A tryptophan on a helix, with acidic side chains close around it, was the most distinctive residue of the site that this nanobody covered on an ENTH domain-containing protein from a flowering plant. The structures were computed, and every effect on binding came from a model's assessment of the interface, not from measurement.

Target: MRKQASSYLQDKYKTAKLALTDVTPAELLTEEATNNEPWGPDAKTMTKISEAAFDEEDYWRIVDVLHRRLRTLNQREWRQSYKALVLLEFLITHGPEETCDEFHCNINVIQEIGYMNHTDEKGFNWGACMKSKSERILELLNDKEKL

Starting nanobody: QVQLVESGGGLVQAGGSLRLSCAASGRTFSELPMGWFRQAPGKEREIVGAISWGGSRTYYADSVRGRVTISRDYAQNTVYLQMNSLKPEDTAVYYCAASEYIGGPPSKWEEYVEYWGQGTQVTVSS

This is the structural model for those sequences.
Amino acid sequence: MRKQASSYLQDKYKTAKLALTDVTPAELLTEEATNNEPWGPDAKTMTKISEAAFDEEDYWRIVDVLHRRLRTLNQREWRQSYKALVLLEFLITHGPEETCDEFHCNINVIQEIGYMNHTDEKGFNWGACMKSKSERILELLNDKEKL
Amino acid sequence: QVQLVESGGGLVQAGGSLRLSCAASGRTFSELPMGWFRQAPGKEREIVGAISWGGSRTYYADSVRGRVTISRDYAQNTVYLQMNSLKPEDTAVYYCAASEYIGGPPSKWEEYVEYWGQGTQVTVSS
Repeated sequence: MRKQASSYLQDKYKTAKLALTDVTPAELLTEEATNNEPWGPDAKTMTKISEAAFDEEDYWRIVDVLHRRLRTLNQREWRQSYKALVLLEFLITHGPEETCDEFHCNINVIQEIGYMNHTDEKGFNWGACMKSKSERILELLNDKEKL
Repeated sequence: QVQLVESGGGLVQAGGSLRLSCAASGRTFSELPMGWFRQAPGKEREIVGAISWGGSRTYYADSVRGRVTISRDYAQNTVYLQMNSLKPEDTAVYYCAASEYIGGPPSKWEEYVEYWGQGTQVTVSS
């Protein structure tokens, strides 16, 4: 019921936003994938985003959202930072080849996210997961020769 | 707060070349997408081209495609506009622009530009 009610409100907002602005489905999916909900993103959603990233217009919109999520270090909405790393890793491995070049300028903020430490309402500490994801992304950026 | 200062404008013969520079200060340059706009007398300001945060993508308006190149130097916090094969219709004031949000593809950029330079005059004679 909680998940259904929250999802219903997000769906109404998404529908209204599409009707009133020039925001594309790929942009909205990327915002949804990097939201502050306790669940997601799933592989199906990330696959749609990675496929959309091959379109030039959608690429600009997707990376715009992702850059915004990465640079916004918010302790209250820390899930946005974590999900940004999850999606970034997926785009590096499944999206356009230039994704690494595009996000190499964010190495410092990716490291900062890896040092965030947050315990959720169920007592689980996410610091290890965030550090592990950060380190994985930094490894991917380093292993792709930047020459 | 970001400040943008253009340089490199001037008078050039048709067919010639100019390189415009935009030095950025006040914030880490590598975290912002950058662009060049121009405004000819009596005309609306229009995008010339843009470069993404990490430089993986560039955009060029059809009117200049093939004749201009945008590049960034992250160490110097500078973006460049190399213009070749200049035509009299390229005569305009050229503005450097930067924003934390671009709101979409570069064709939509102007509405979201947060930081403008003062402009540098480019005049192309026949």

Numbering runs sequentially along each chain, without an antibody scheme. That tryptophan, the target's W60, started out against the binder's S52, W53 and R57 from CDR2 and I102 and P106 from CDR3. CDR2 also made polar contacts with the target's E56, Y59, E98 and E102, while the binder's K108 paired with the target's D22.

The replacement I102L, in CDR3, was predicted to make the binder more potent than the starting design. Isoleucine had rested against the target's W60 and D64. Leucine stayed on W60 and hydrogen-bonded to D64 through its backbone, and the binder's E100 gained a salt bridge to the target's R71. Moving the side-chain branch away from the backbone may have let the loop settle. L102 was kept.

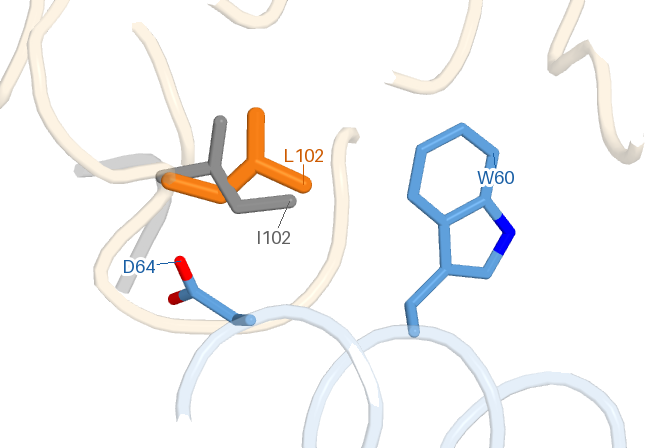
I102L beside the target's W60 and D64, with the old side chain in gray, the new one in orange and target residues in blue. In every panel, a dashed line is a polar contact in that particular model; only those that persist from model to model count as bonds in the text.

The mutant carrying E31G, in CDR1, outperformed the best design so far in predicted binding. Glutamate had lain against the target's R71 and made a backbone hydrogen bond to it. Glycine retained that bond, though the binder's E100 lost its own backbone bond to R71. The contacts do not explain the gain, but the side chain seemed dispensable, and G31 was carried forward.

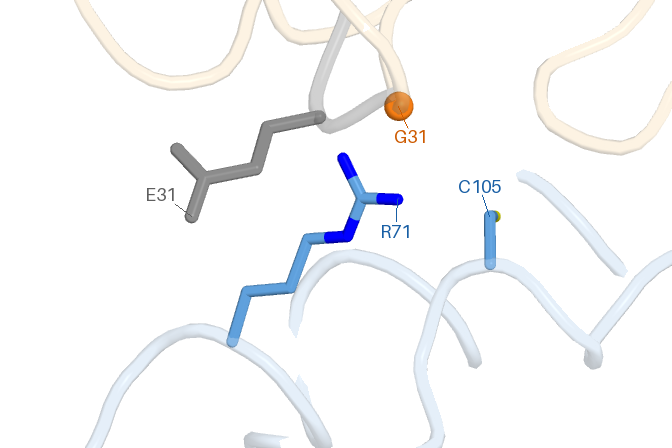
E31G with the target's R71 and C105.

Y101F/L102P, in CDR3, made the computed binding stronger. Tyrosine had packed against the target's R68, whereas phenylalanine lay across H67, R68 and R71, where a plain ring can cover histidine and the aliphatic stems of arginines. Proline gave up leucine's contact with W60 and only grazed D64, but the binder's W109 now reached W60. The two contributions could not be separated, and both replacements stayed.

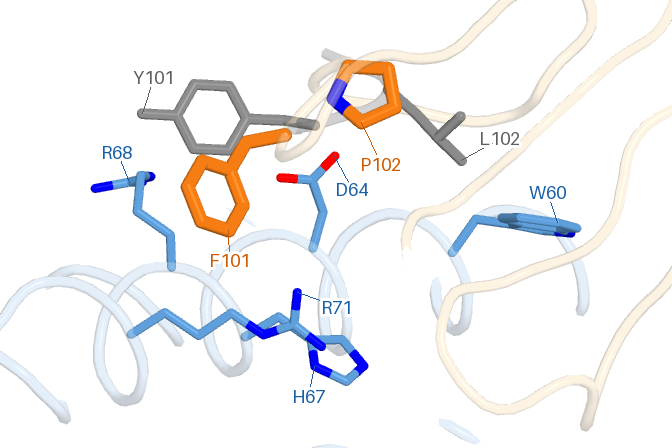
Y101F/L102P with the target's W60, D64, H67, R68 and R71.

F101Y/P106G was expected to leave the binder far less potent than the best design so far. The pose shifted: residue 101 left the target's H67, R68 and R71 to hydrogen-bond with D22 and R61, and glycine made no lasting contact where proline had met W60. The binder's W53 also lost the target's V63, D64 and E102. Tyrosine had been accommodated earlier, which cast suspicion on the glycine without proving it responsible. Neither was kept.

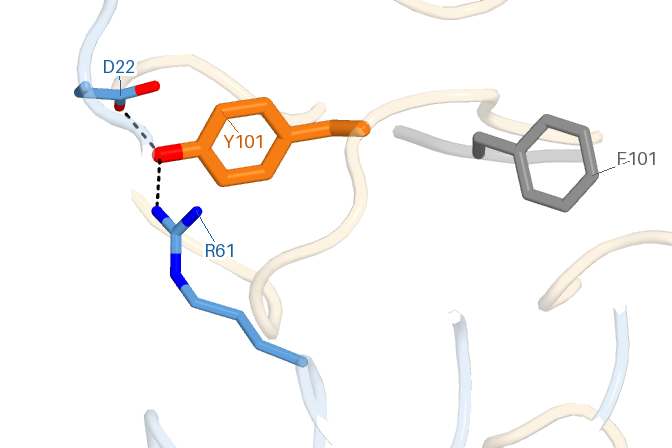
F101Y with the target's D22 and R61, the old binder laid onto the new pose.

The binder with P106I alone fell far short of the best design so far in modelled binding. Proline had sat against the target's W60, and with isoleucine no reliable pose emerged. Hydrophobicity was apparently not enough, perhaps because proline's compact ring both fitted the indole and constrained the loop.

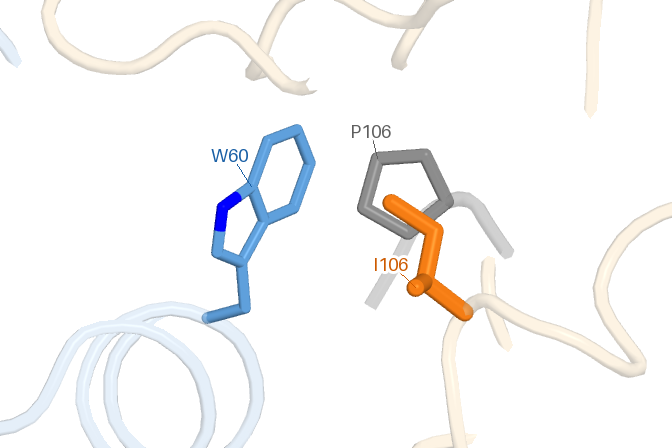
P106I beside the target's W60.

G54Y/G104A, spanning CDR2 and CDR3, made predicted binding much weaker. Tyrosine kept glycine's backbone bond to the target's E102 and spread over D101, E102, H104 and C105, but the binder's S56 lost its hydrogen bond to the target's Y59 and its backbone bond to E102. Alanine, like the glycine before it, hardly met the target. The new bulk may have disturbed CDR2, though either replacement could have been at fault, and both were dropped.

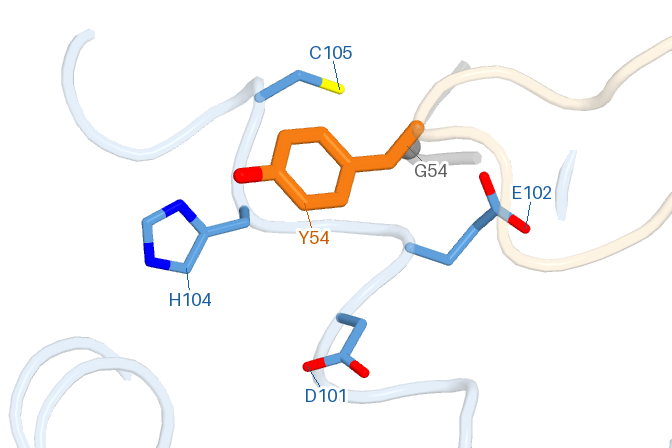
G54Y with the target's D101, E102, H104 and C105.

R57K, in CDR2, was predicted to leave the binder about as potent as the best design so far. Arginine had formed salt bridges with the target's E56 and E98. Lysine kept the one to E98 and still lay along the target's Y59 and W60, so a long, positive side chain seemed sufficient even without reaching E56. With nothing gained, arginine stayed.

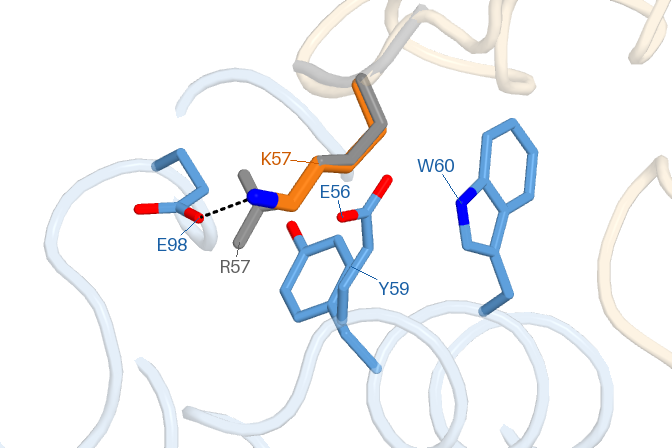
R57K with the target's E56, Y59, W60 and E98.

The mutant carrying W53I, also in CDR2, badly underperformed the best design so far in computed binding. Tryptophan had spanned the target's W60, V63, D64 and H67, with a backbone bond to E102, and isoleucine retained only H67. The binder's E100 also lost its salt bridge to R71, and F101 came off H67 and R71. The broad indole probably both filled this surface and supported the neighbouring CDR3 contacts.

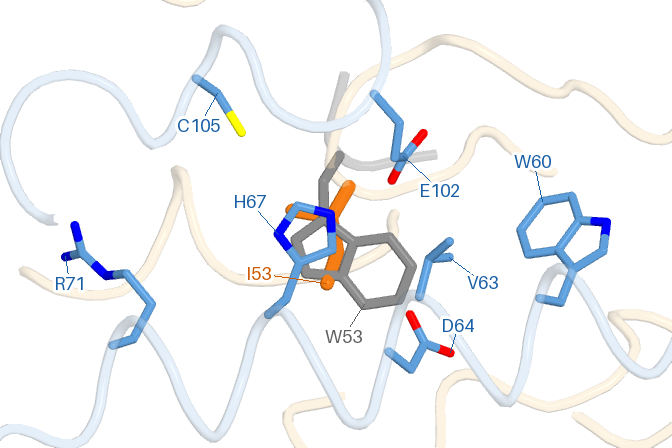
W53I with the target's W60, V63, D64, H67, R71 and E102.

G31D weakened the modelled binding greatly. Aspartate kept the backbone bond to the target's R71 and added packing and a salt bridge there, which looked attractive in isolation. However, the binder's E100 lost its bridge to the same arginine, and F101 lost H67 and R71. An acid here may have competed with CDR3 for R71, consistent with the earlier benefit of removing glutamate.

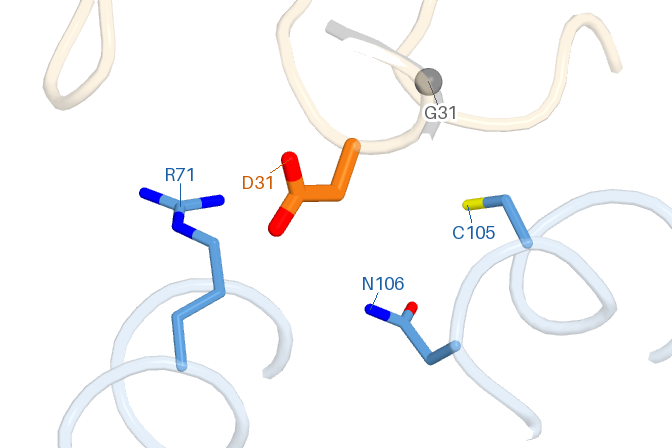
G31D with the target's R71, C105 and N106.

G54R was expected to render the binder far less potent than the best design so far. Glycine had bonded through its backbone to the target's E102, and with arginine the complex could not be placed with confidence, despite the acids nearby. Together with the tyrosine mutant, this suggested a turn that needed glycine's flexibility or had little tolerance for bulk.

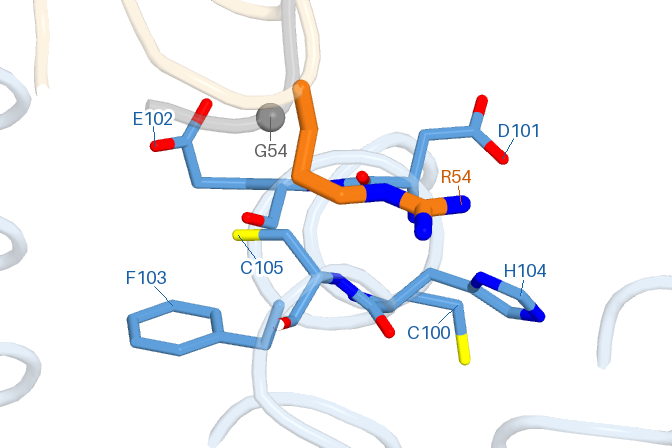
G54R laid onto the earlier design's pose, near the target's D101, E102, H104 and C105.

The binder carrying K108R, in CDR3, roughly matched the best design so far in predicted binding. Both side chains made a salt bridge with the target's D22, and both sat near the like charge of its R61. Arginine added some packing on D22 but presumably left the balance of charges unchanged, and lysine was retained.

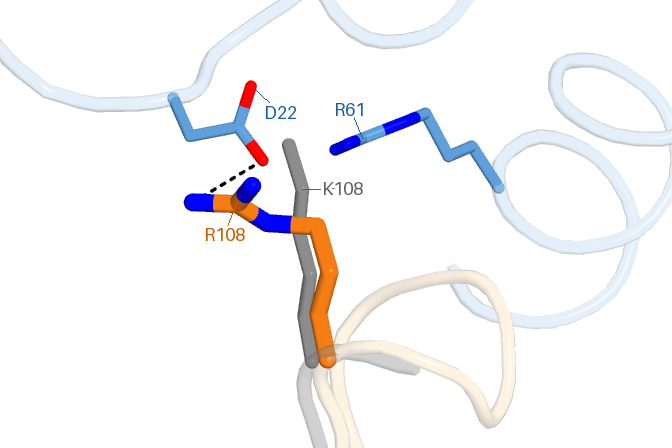
K108R with the target's D22 and R61.

S30G/G31S, in CDR1, made the computed binding weaker. Both positions lost their backbone bonds to the target's R71, and the new serine leaned on its C105 instead. The binder's F29 picked up a backbone bond to R71 and P102 settled against the target's D64, but F101 lost H67 and R71. Rearranging CDR1 again seemed to cost the phenylalanine its seat, though neither replacement could be blamed alone. The pair was discarded.

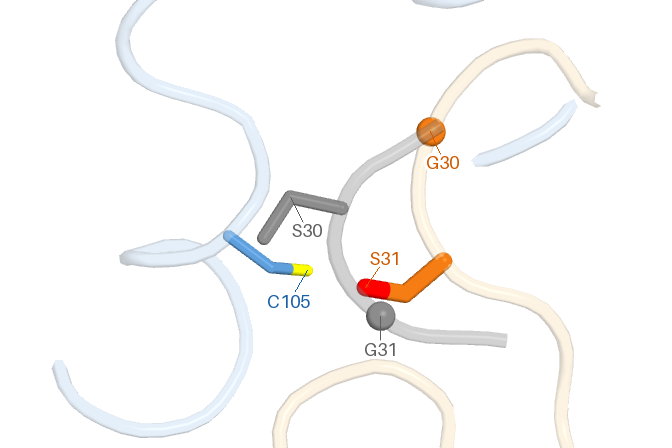
S30G/G31S beside the target's C105.

S52A/Y59R, in CDR2, was predicted to leave the binder far less potent than the best design so far. Serine had packed against the target's W60 and hydrogen-bonded to its E102, while the binder's Y59 had only brushed W60. The mutant gave no dependable pose. Loss of the serine hydroxyl was a plausible cause, but the arginine was never tested separately.

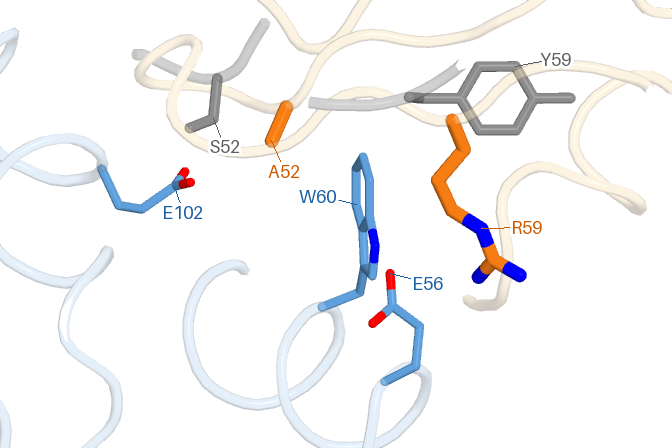
S52A/Y59R with the target's E56, W60 and E102.

The mutant with P106R fell well below the best design so far in modelled binding, by a large margin. Arginine abandoned proline's contact with the target's W60 and scarcely reached E57. The pose moved, and the binder's G31, W53 and F101 lost contact with the target's R71, V63 and H67, respectively. A long, charged side chain seemed no substitute for the ring.

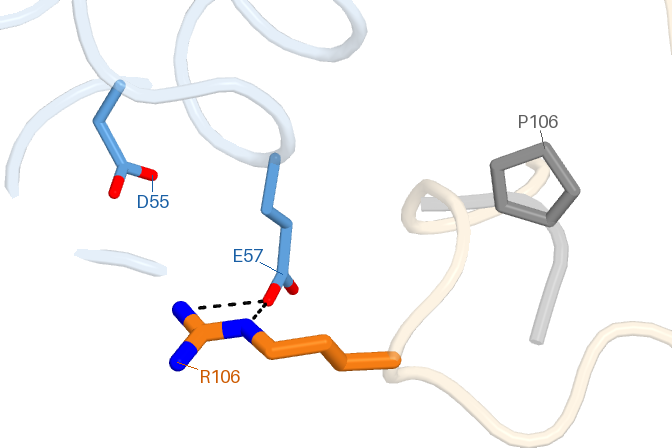
P106R with the target's D55 and E57, the old binder laid onto the new pose.

G55L/S56Y, in CDR2, made little difference to predicted binding. Serine's hydrogen bonds to the target's Y59 and E102 went, as did the binder's G54 bond to E102 and the R57 bridge to E56. In exchange, both new residues made backbone bonds to the target's D101, with tyrosine packing there too, and the binder's W53 packed on E102. This edge apparently allowed an alternative arrangement, but the pair was not adopted.

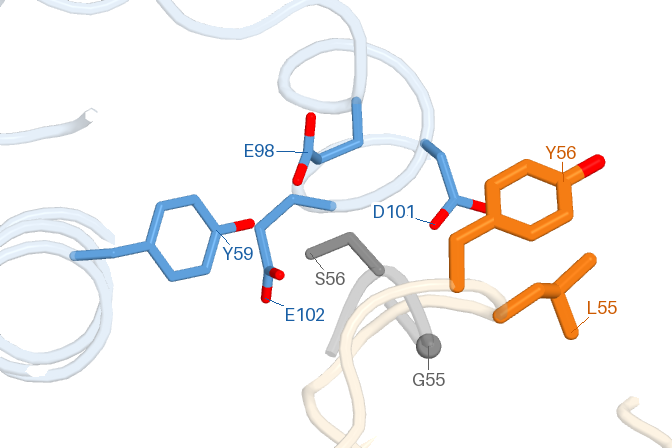
G55L/S56Y with the target's Y59, E98, D101 and E102.

P106L was expected to make the binder much less potent than the best design so far. As with isoleucine, no trustworthy pose remained once proline's contact with the target's W60 was removed. Every mutant lacking this proline had fared badly, pointing to its shape and backbone constraint more than to size or hydrophobicity.

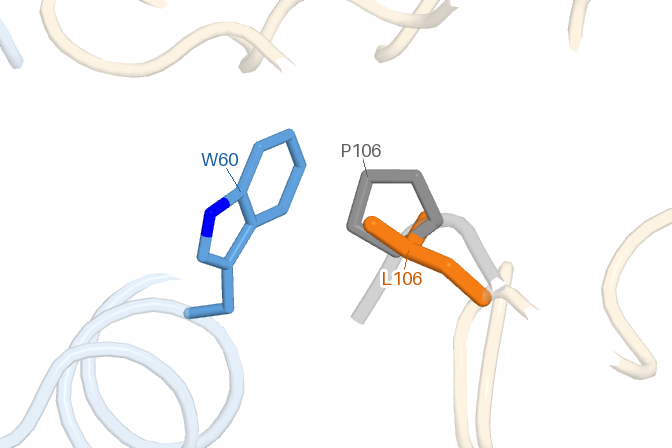
P106L beside the target's W60.

The best design overall came from the Y101F/L102P step. It differed from the start by E31G/Y101F/I102P, and its predicted binding was far better, with a confidently modelled interface.

Final nanobody: QVQLVESGGGLVQAGGSLRLSCAASGRTFSGLPMGWFRQAPGKEREIVGAISWGGSRTYYADSVRGRVTISRDYAQNTVYLQMNSLKPEDTAVYYCAASEFPGGPPSKWEEYVEYWGQGTQVTVSS

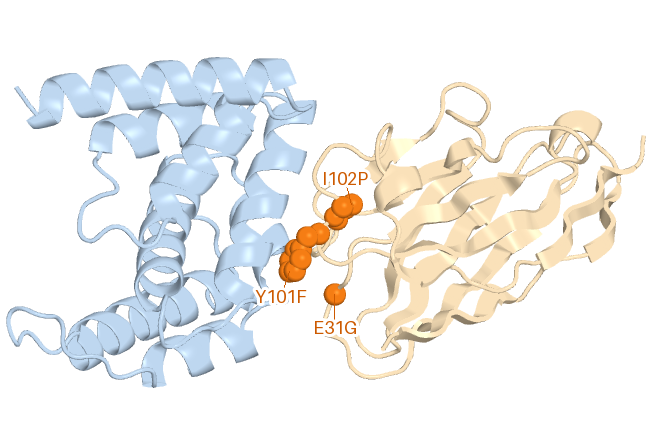
The whole final complex, with the target in pale blue, the binder in pale orange and side chains differing from the start as orange spheres.

Taken together, the predictions favored enclosing the target's W60, with the binder's broad W53 on the adjoining helix surface, proline at 106, and S52, R57 and W109 alongside. They favored phenylalanine at binder position 101 across the target's H67, R68 and R71, in company with proline at 102, while E100 paired with R71 and CDR1 held that arginine through its backbone, with glycine at 31. Toward the target's acids, they favored glycine at binder position 54, probably serine at 52, and either lysine or arginine at 57 and 108, facing E98 and D22. Positions 55 and 56 had some latitude. They disfavored replacing P106, shrinking W53, adding bulk at 54 or placing an acid at 31, and new contacts generally failed to compensate when W53 or F101 lost their hold on the helix.